# Side-chain swaps in a minibinder against a DUF2262 protein

The starting design is a 64-residue minibinder, with four strands and a helix, set against a DUF2262 domain-containing protein from Flavobacteriaceae.

Target sequence: MGLFDFFKKQPKFQDEVFGLLTYNVFKDNTKNFYSGDILFQGFLIGITIDAKDKGPSQLQKDFFKKLTSDYKNIKDEIILPFLQIELEDTIEESGLANFDTEFELDGISIGYISNQKTEWSVTYDSKPMRHFVTIDFDGMTPKDMMIDG

Starting design: MIIDIRDYVGKIVKINFGGEEELYLVLRSEEDGKIRFYLQNVNNPDDVVPVRYKILLKILEELR

Here is the predicted structure of the unmutated complex.
């Protein structure tokens, strides 16, 4: 899998935090986003960042650094309890016991960030469900879950 | 907006990159217990590019 092979005709952007990114440009420029692969928690995952043509904002870079340092706690104290509730009708009560091996971290998406809103998401490739599971956040509050793929 | 990628698997999508429109077949496979997506250029089938789920989803959302 090669980052630059995916959208060979789109501009590239070298970011100090996210590394080499592709800038995905659409007719509606409010839909533009940066994408790439990044090492996160020992896994090579996909990253998307909603931003204009000057690259990810300092707020988005600062947020990703905080997310990187806090991820284990966010997973154990927020993601797992949330999924335990949201997946109770889909998976057995103990079905998250092997979460780290059965839900492979696949991607993180970061929206525009303001002082009032920090929208982002985390996506897992779930072996037991054979689908992707995405959790949407505002800050540290999980807002929604989607099963797709 | 509907974001169900399953509706696009096996479909041909038109993607505009830098003013050039190309047709891609959206492919899904399971490899070593992992879900993989690919875009295959319809006019050049040897041109098969892996794409991560969330990136593909964002591209497809723009096409609507």
């Amino acid at each position: 899998m090669g980052l630059f092979d995916f959208f060979k005709k789109q501009p590239k952007f070298q970011d100090e935090v996210f590394g080499l990114l592709t800038y995905n440009v659409f007719k509606d420029n409010t839909k533009n986003f940066y994408s790439g692969d990044i090492l996160f928690q020992g896994f090579l995952i996909g990253i998307t960042i909603d931003a204009k043509d000057k690259g990810p904002s300092q707020l988005q870079k600062d947020f990703f650094k905080k997310l990187t340092s806090d991820y284990k706690n966010i997973k154990d104290e927020i993601i797992l309890p949330f999924l335990q509730i949201e997946l109770e009708d889909t998976i057995e009560e103990s079905g998250l016991a092997n979460f780290d091996t059965e839900f492979e971290l696949d991607g993180i998406s970061i929206g525009y960030i303001s002082n009032q809103k920090t929208e982002w998401s985390v996506t897992y490739d779930s072996k037991p469900m054979r689908h992707f599971v995405t959790i949407d956040f505002d800050g540290m509050t999980p807002k929604d879950m989607m099963i797709d793929g | 907006m509907i974001i169900d990628i399953r509706d696009y698997v096996g479909k041909i999508v038109k993607i505009n990159f830098g003013g050039e429109e190309e047709l891609y077949l959206v492919l899904r496979s399971e490899e070593d217990g992992k879900i993989r997506f690919y875009l295959q250029n319809v006019n050049n089938p040897d041109d098969v590019v892996p794409v991560r789920y969330k990136i593909l989803l964002k591209i497809l959302e723009e096409l609507r």

The binder's opening loop lies beside Asp148, near the end of the target chain. Its strands meet the target's Phe6, Phe7 and Phe132, and its helix crosses the target's sheet toward Phe33 and Phe26.

Every structure here, and every verdict on whether binding rises, falls or holds, comes from computation rather than measurement. All swaps are in the binder, and each design is built on and compared with the baseline, the best design so far.

## Isoleucine 2 to arginine, phenylalanine 17 to leucine

Q: Could these swaps cost the binder some of its grip on the target?

A: No, the predicted grip tightens greatly, and this becomes the baseline. In the opening loop, Arg2 reaches the target's Met146, where isoleucine had no lasting contact. On the first strand, Leu17 keeps the target's Phe7 and Gln10 and adds Phe6, Asn24 and Phe26. A flexible, branched side chain may fit among these rings better than another ring, though either swap could drive the gain.

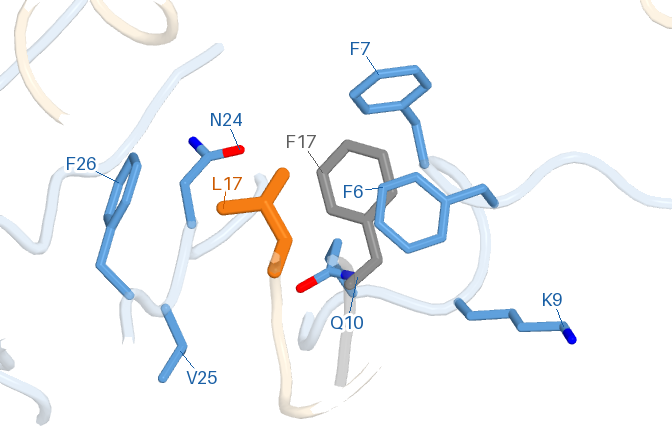
Phenylalanine 17 to leucine, with the old side chain gray, the new one orange, and target residues including Phe6, Phe7 and Phe26 blue. Each close-up shows one of several predicted models, with close polar atoms joined by dashes; the text goes by what most predictions agree on, which may be fewer bonds.

## Valine 48 to leucine, isoleucine 59 to valine

Q: Does this pair do anything to binding at all?

A: Yes, it weakens predicted binding, so the baseline stays. Binder position 48, on the fourth strand, has no persistent target contact either way. In the helix, Val59 touches the target's Phe7 instead of Phe33, so the shorter side chain may fill this greasy spot less well.

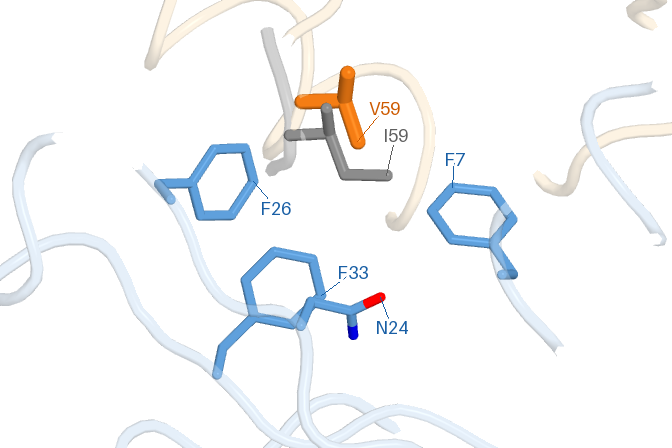
Isoleucine 59 to valine, near the target's Phe7 and Phe33.

## Leucine 17 to tyrosine, arginine 52 to histidine, isoleucine 59 to valine

Q: Is this design an upgrade over the baseline for binding?

A: No, it is a predicted downgrade and is dropped. Tyr17 loses the target's Phe26. His52, in the loop before the helix, replaces a salt bridge to the target's Asp37 with a hydrogen bond. Val59 keeps the target's Phe33 this time, so losing that contact cannot explain both valine designs.

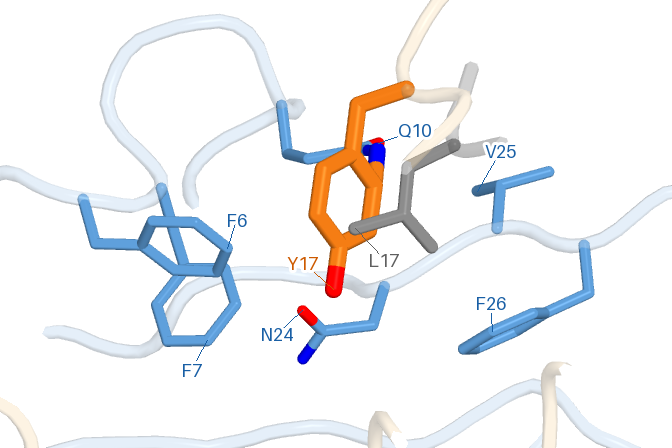
Leucine 17 to tyrosine, among the target's Phe6, Phe7, Asn24 and Phe26.

## Tyrosine 24 to phenylalanine, lysine 54 to valine

Q: How do these swaps alter the interaction with the target?

A: The modelled interaction is enhanced, giving a new baseline. On the second strand, Phe24 sheds a hydroxyl but stays against the target's Phe6 and Phe7. In the helix, Lys54 hydrogen-bonded to the target's Ser121 and Thr123, while Val54 simply rests against Gly46, Gly107 and Thr123. Both swaps may spare the cost of burying a polar group.

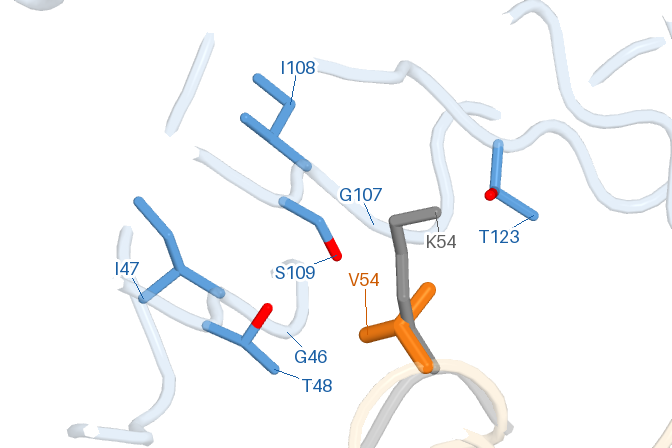
Lysine 54 to valine, over the target's Gly46, Gly107 and Thr123.

## Leucine 17 to lysine, glutamate 21 to threonine, valine 49 to tyrosine

Q: What is the expected affinity change for this design?

A: A decrease, so the baseline holds. Lys17 hydrogen-bonds to the target's Asn24 but loses Phe7 and Phe26, suggesting that a charge suits this aromatic cluster poorly. Binder position 21 still only grazes the target's Phe6, and position 49 still meets Phe7.

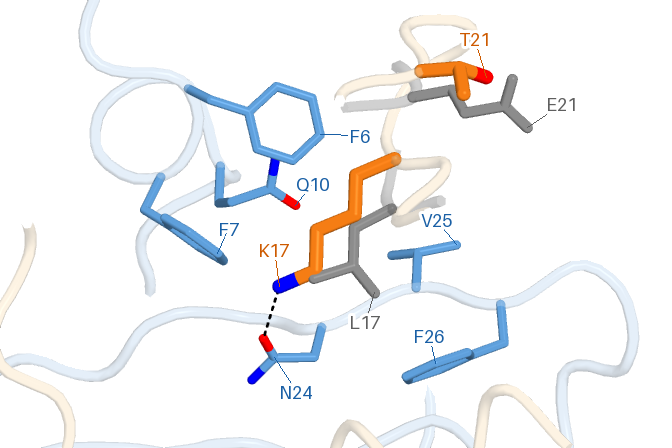
Leucine 17 to lysine and glutamate 21 to threonine, with the target's Phe6, Phe7 and Asn24.

## Isoleucine 5 to arginine, isoleucine 35 to asparagine

Q: Could this pair loosen the binder's hold?

A: Yes, the predicted hold loosens sharply, and the pair is discarded. Arg5 leaves the target's Asp148 for hydrogen bonds to His131 and Ile147, and binder Arg2 loses its salt bridge to the target's Asp136. On the third strand, Asn35 gains a hydrogen bond to the target's Asp125 but no longer lies against His131. The new polar bonds apparently cannot repay the lost packing.

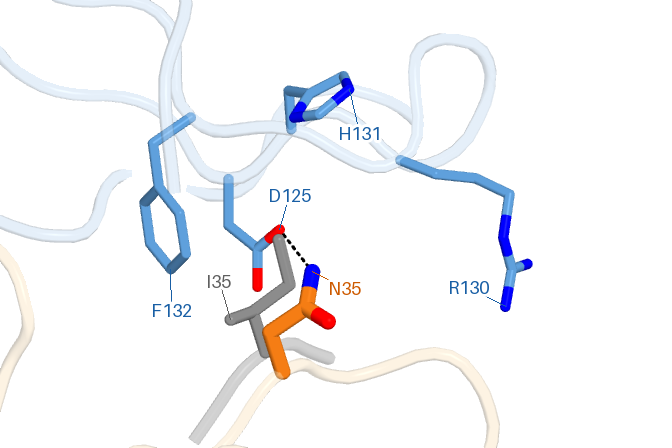
Isoleucine 35 to asparagine, beside the target's Asp125, His131 and Phe132.

## Leucine 17 to asparagine, glutamate 21 to proline

Q: Do these swaps affect binding at all?

A: Yes, they weaken it in the model, and neither is kept. Small, polar Asn17 retains only the target's Phe6. Pro21 drifts from that ring and may distort the second strand, since nearby Gly18 loses its backbone bond to the target's Val25.

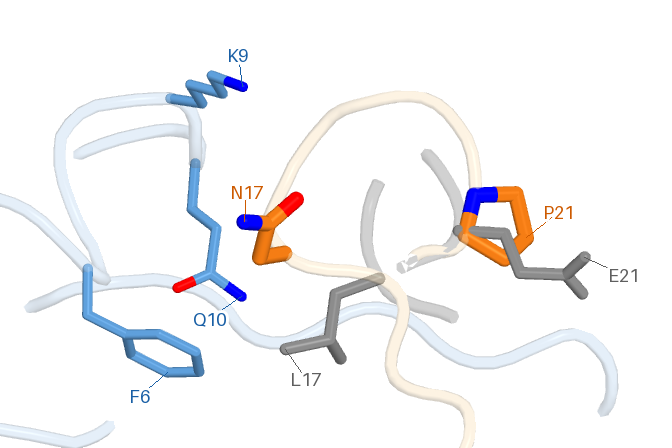
Leucine 17 to asparagine and glutamate 21 to proline near the target's Phe6, Lys9 and Gln10, with the old binder laid onto the new pose.

## Tyrosine 53 to histidine, lysine 58 to glutamate

Q: Does this design improve on the baseline for binding?

A: No, it is a steep predicted downgrade and is set aside. The variant has no reliable placement, so only the old contacts offer clues. In the helix, Tyr53 lay against the target's Thr123 and Phe132 and hydrogen-bonded to Asp148, a span histidine may not cover. Lys58 formed a salt bridge with the target's Asp50, which glutamate would probably repel.

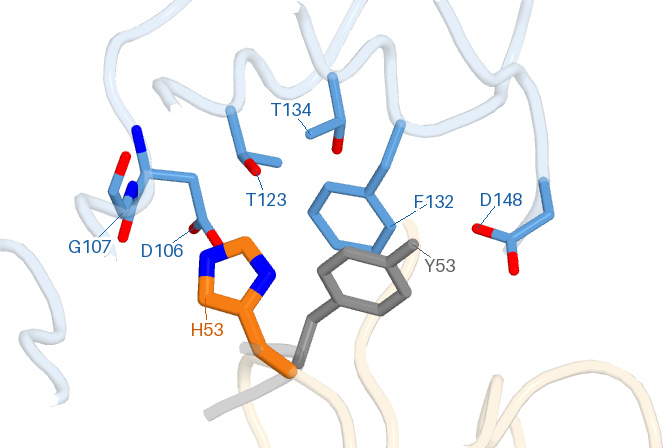
Tyrosine 53 to histidine, laid onto the earlier design's pose near the target's Thr123, Phe132 and Asp148.

## Leucine 17 to glutamine, glycine 18 to isoleucine

Q: How does this pair change the interaction?

A: The computed interaction is diminished, leaving the baseline in place. Gln17 hydrogen-bonds to the target's Asn24 but abandons Phe6, Phe7 and Phe26. In the adjoining loop, Ile18 touches the target's Gln10, Pro11 and Val25 but lacks glycine's backbone bond to Val25, perhaps because that bond needs a flexible turn.

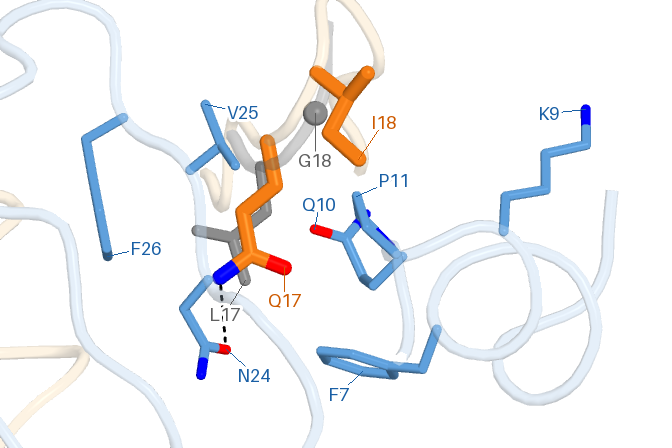
Leucine 17 to glutamine and glycine 18 to isoleucine, by the target's Gln10, Asn24 and Val25.

## Arginine 52 to isoleucine, tyrosine 53 to isoleucine, glutamate 62 to aspartate

Q: What affinity change is expected here?

A: A large decrease, so nothing carries forward. Ile52 loses the salt bridge to the target's Asp37. Ile53 keeps the target's Phe132 but not Thr123 or Asp148, again suggesting that tyrosine's length and hydroxyl matter. Near the helix end, Asp62 still touches the target's Phe26 and Lys31.

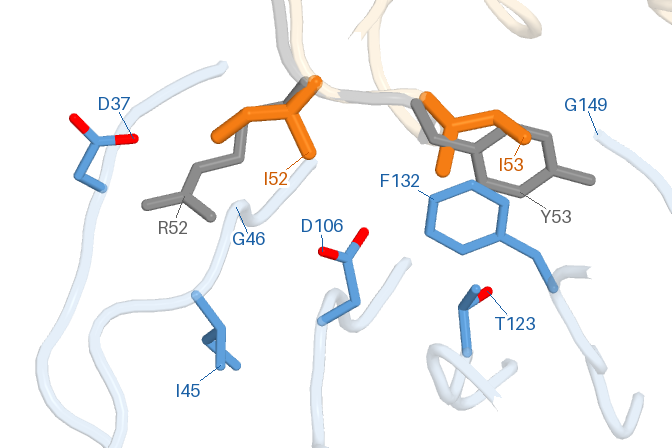
Arginine 52 to isoleucine and tyrosine 53 to isoleucine, facing the target's Asp37, Gly46 and Phe132.

## Arginine 2 to methionine, isoleucine 3 to phenylalanine

Q: Could these swaps cost the binder some grip?

A: Yes, the modelled grip loosens, and the baseline stands. Met2 keeps neither arginine's salt bridge to the target's Asp136 nor its contact with Met146. Phe3, like isoleucine, only skims the target, so the lost positive charge is the likelier cause.

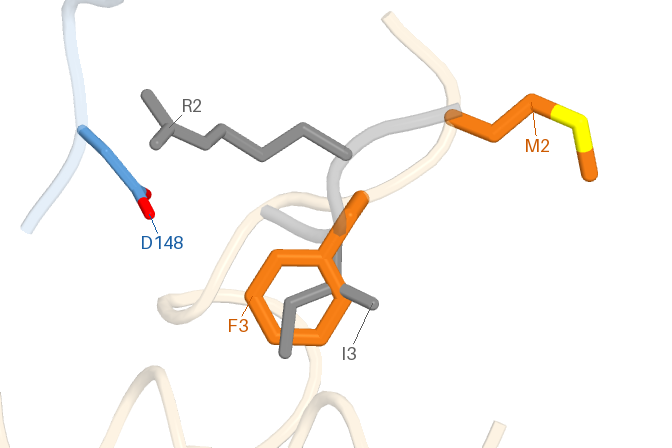
Arginine 2 to methionine and isoleucine 3 to phenylalanine near the target's Asp148, with the old binder laid onto the new pose.

## Aspartate 4 to tyrosine, isoleucine 5 to valine, glutamate 62 to alanine

Q: Does this trio do anything to binding?

A: Yes, it strengthens predicted binding and becomes the baseline. Tyr4 replaces a negative charge beside the target's Asp148 with a ring that rests on Met146 and Asp148, and Val5 keeps the backbone bond to Asp148. Ala62 still meets the target's Phe26 and Lys31 without placing an acid near Asp50. Binder Arg2 and Arg6 gain salt bridges to the target's Asp144 and Asp148, respectively. Eased repulsion is a plausible reason, though no swap is tested alone.

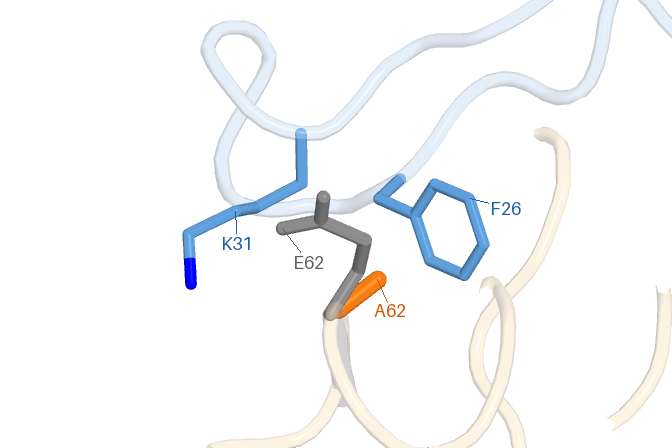
Glutamate 62 to alanine, next to the target's Phe26 and Lys31.

## Arginine 6 to glutamate, arginine 52 to alanine

Q: Is this pair an upgrade for binding?

A: No, it is predicted to be a sideways move and is not adopted. Glu6 trades a salt bridge to the target's Asp148 for like-charge proximity, but keeps the backbone bond and adds contact with Gly149. Ala52 gives up the target's Asp37 and hardly reaches Gly46. The contacts do not explain this tolerance, but neither arginine seems essential.

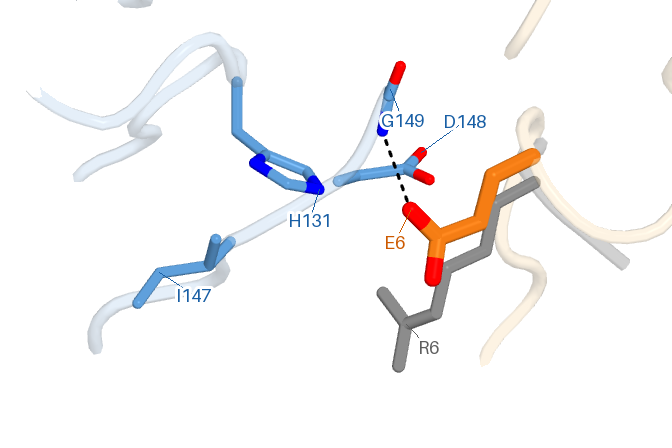
Arginine 6 to glutamate, alongside the target's Ile147, Asp148 and Gly149.

## Arginine 2 to aspartate, phenylalanine 24 to histidine, arginine 28 to asparagine

Q: How do these swaps alter the interaction?

A: The predicted interaction is diminished, so the baseline remains. Asp2 loses the salt bridges to the target's Asp136 and Asp144 and sets a like charge beside the latter. More polar His24 leaves the target's Phe6 and Phe7, while shorter Asn28, on the same strand, loses Gly149. Any of these could contribute.

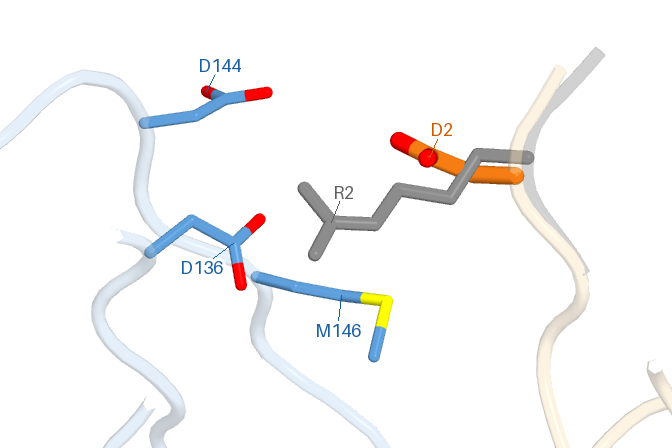
Arginine 2 to aspartate, near the target's Asp136, Asp144 and Met146.

## Phenylalanine 37 to arginine, aspartate 47 to glutamate

Q: What is the expected affinity change for this pair?

A: A large decrease, and the pair is dropped. On the third strand, Arg37 still touches the target's Phe132 and Gly149, but brings a charge where a ring sat. Glu47, in a loop, moves from packing against the target's Leu3 to bonding with its backbone. The whole binder shifts and its Arg2 loses the target's Asp136 and Met146, so the damage may be spread widely.

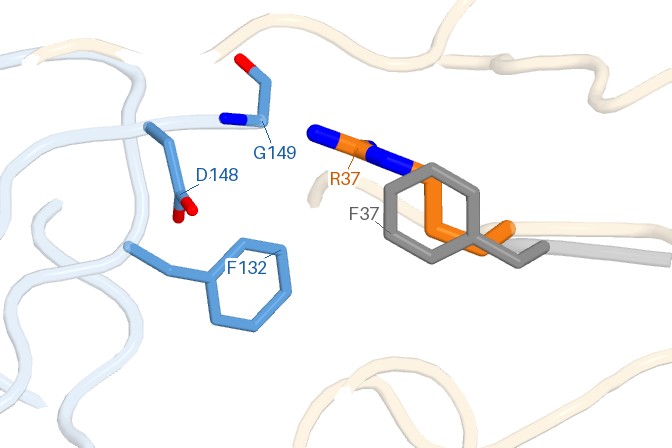
Phenylalanine 37 to arginine, against the target's Phe132 and Gly149.

## Arginine 52 to glutamine, isoleucine 59 to glutamate, leucine 63 to phenylalanine

Q: Could this trio weaken the binder's grip?

A: Yes, the computed grip loosens, and the baseline is retained. Gln52 holds the target's Asp37 by a hydrogen bond only, though the earlier alanine design managed without that contact. Glu59 puts a charge against the target's Phe33, which seems the likelier cost. Phe63, at the helix end, meets the target's Phe26 as leucine did.

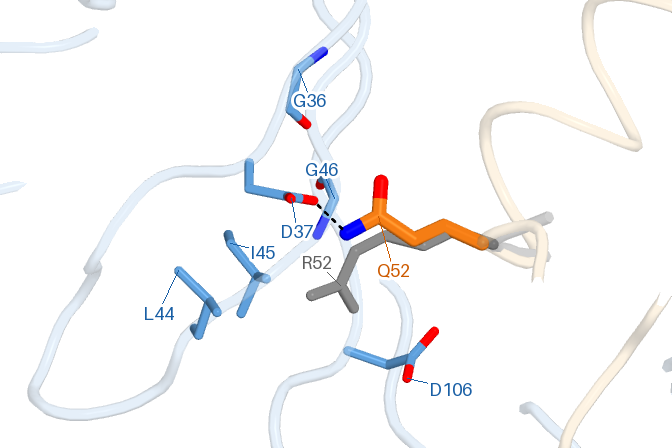
Arginine 52 to glutamine, near the target's Asp37 and Gly46.

## Tyrosine 4 to arginine, glutamate 21 to tyrosine, arginine 52 to phenylalanine

Q: Do these swaps do anything to binding at all?

A: Not really, they are neutral in the model and are not kept. Arg4 covers the target's Met146 and Asp148 as tyrosine did, and Tyr21 remains peripheral. Phe52 lies across the target's Asp37, Leu44, Ile45 and Gly46, further evidence that the salt bridge there is dispensable.

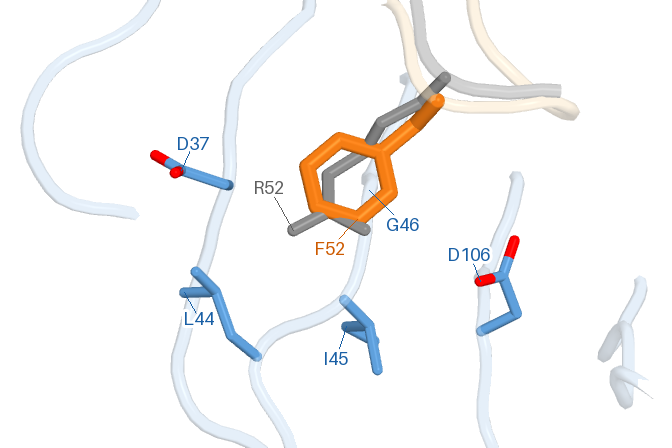
Arginine 52 to phenylalanine, over the target's Asp37, Leu44, Ile45 and Gly46.

## Valine 5 to asparagine, aspartate 47 to valine, tyrosine 53 to leucine

Q: Is this design an upgrade over the baseline?

A: No, it is a large predicted downgrade and is discarded. Asn5 loses the backbone bond to the target's Asp148, and Val47 moves from the target's Leu3 to Met1. Leu53 still touches the target's Phe132 and Asp148 but loses Thr123 and the hydrogen bond. The binder shifts as a whole, perhaps because several anchors go at once.

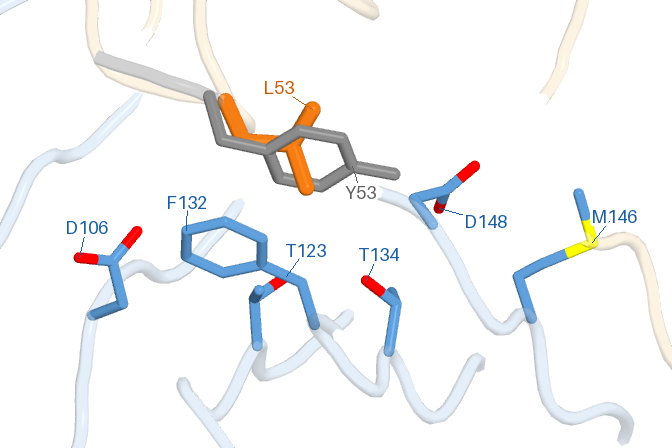
Tyrosine 53 to leucine, among the target's Thr123, Phe132 and Asp148.

## Glutamate 21 to lysine, lysine 58 to arginine

Q: How does this pair alter the interaction?

A: It leaves the predicted interaction essentially unaltered, so the baseline stays. Lys21 only brushes the target's Phe6. Arg58 reproduces lysine's contacts with the target's Phe33 and Thr48 and its salt bridge to Asp50, suggesting that either long, positive side chain serves.

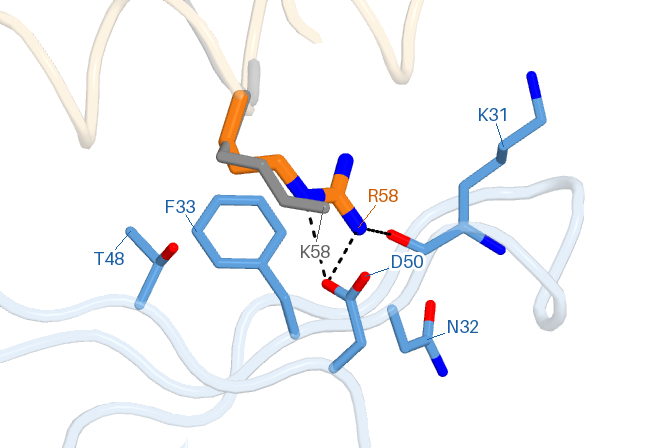
Lysine 58 to arginine, by the target's Phe33, Thr48 and Asp50.

## What the target wants from a binder

The best design carries Arg2, Tyr4, Val5, Leu17, Phe24, Val54 and Ala62. It is predicted to bind far better than the start, with a confidently modelled interface.

Final design: MRIYVRDYVGKIVKINLGGEEELFLVLRSEEDGKIRFYLQNVNNPDDVVPVRYVILLKILEALR

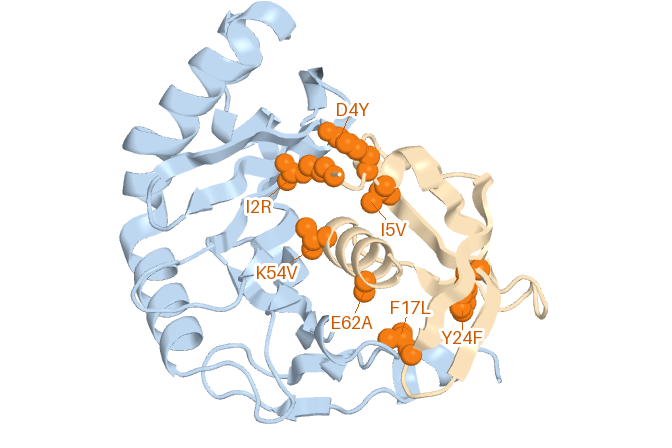
The whole final complex, with the target pale blue, the binder pale orange, and side chains that differ from the start as orange spheres.

Because swaps come in groups, lessons about single positions are inferences. Against the target's Phe6, Phe7, Phe26 and Phe33, the predictions favor nonpolar binder residues: Leu17, Phe24 and Ile59. They also favor compact Val54 over the target's Gly46 and Gly107, and binder Ile35 and Phe37 beside the target's Phe132. Binder Tyr53 looks central, joining ring packing to a hydrogen bond with the target's Asp148, and every design replacing it fares far worse.

For the target's acids, the predictions favor binder Arg2 near Asp136 and Asp144, lysine or arginine at binder position 58 near Asp50, and a backbone bond from binder Val5 to Asp148. Binder positions 6, 21 and 52 appear more forgiving.

The predictions argue against acids at binder positions 2, 4, 58 and 62, against polar side chains facing the target's aromatic rings, and against replacing binder Asp47, whose variants both come with a shifted pose.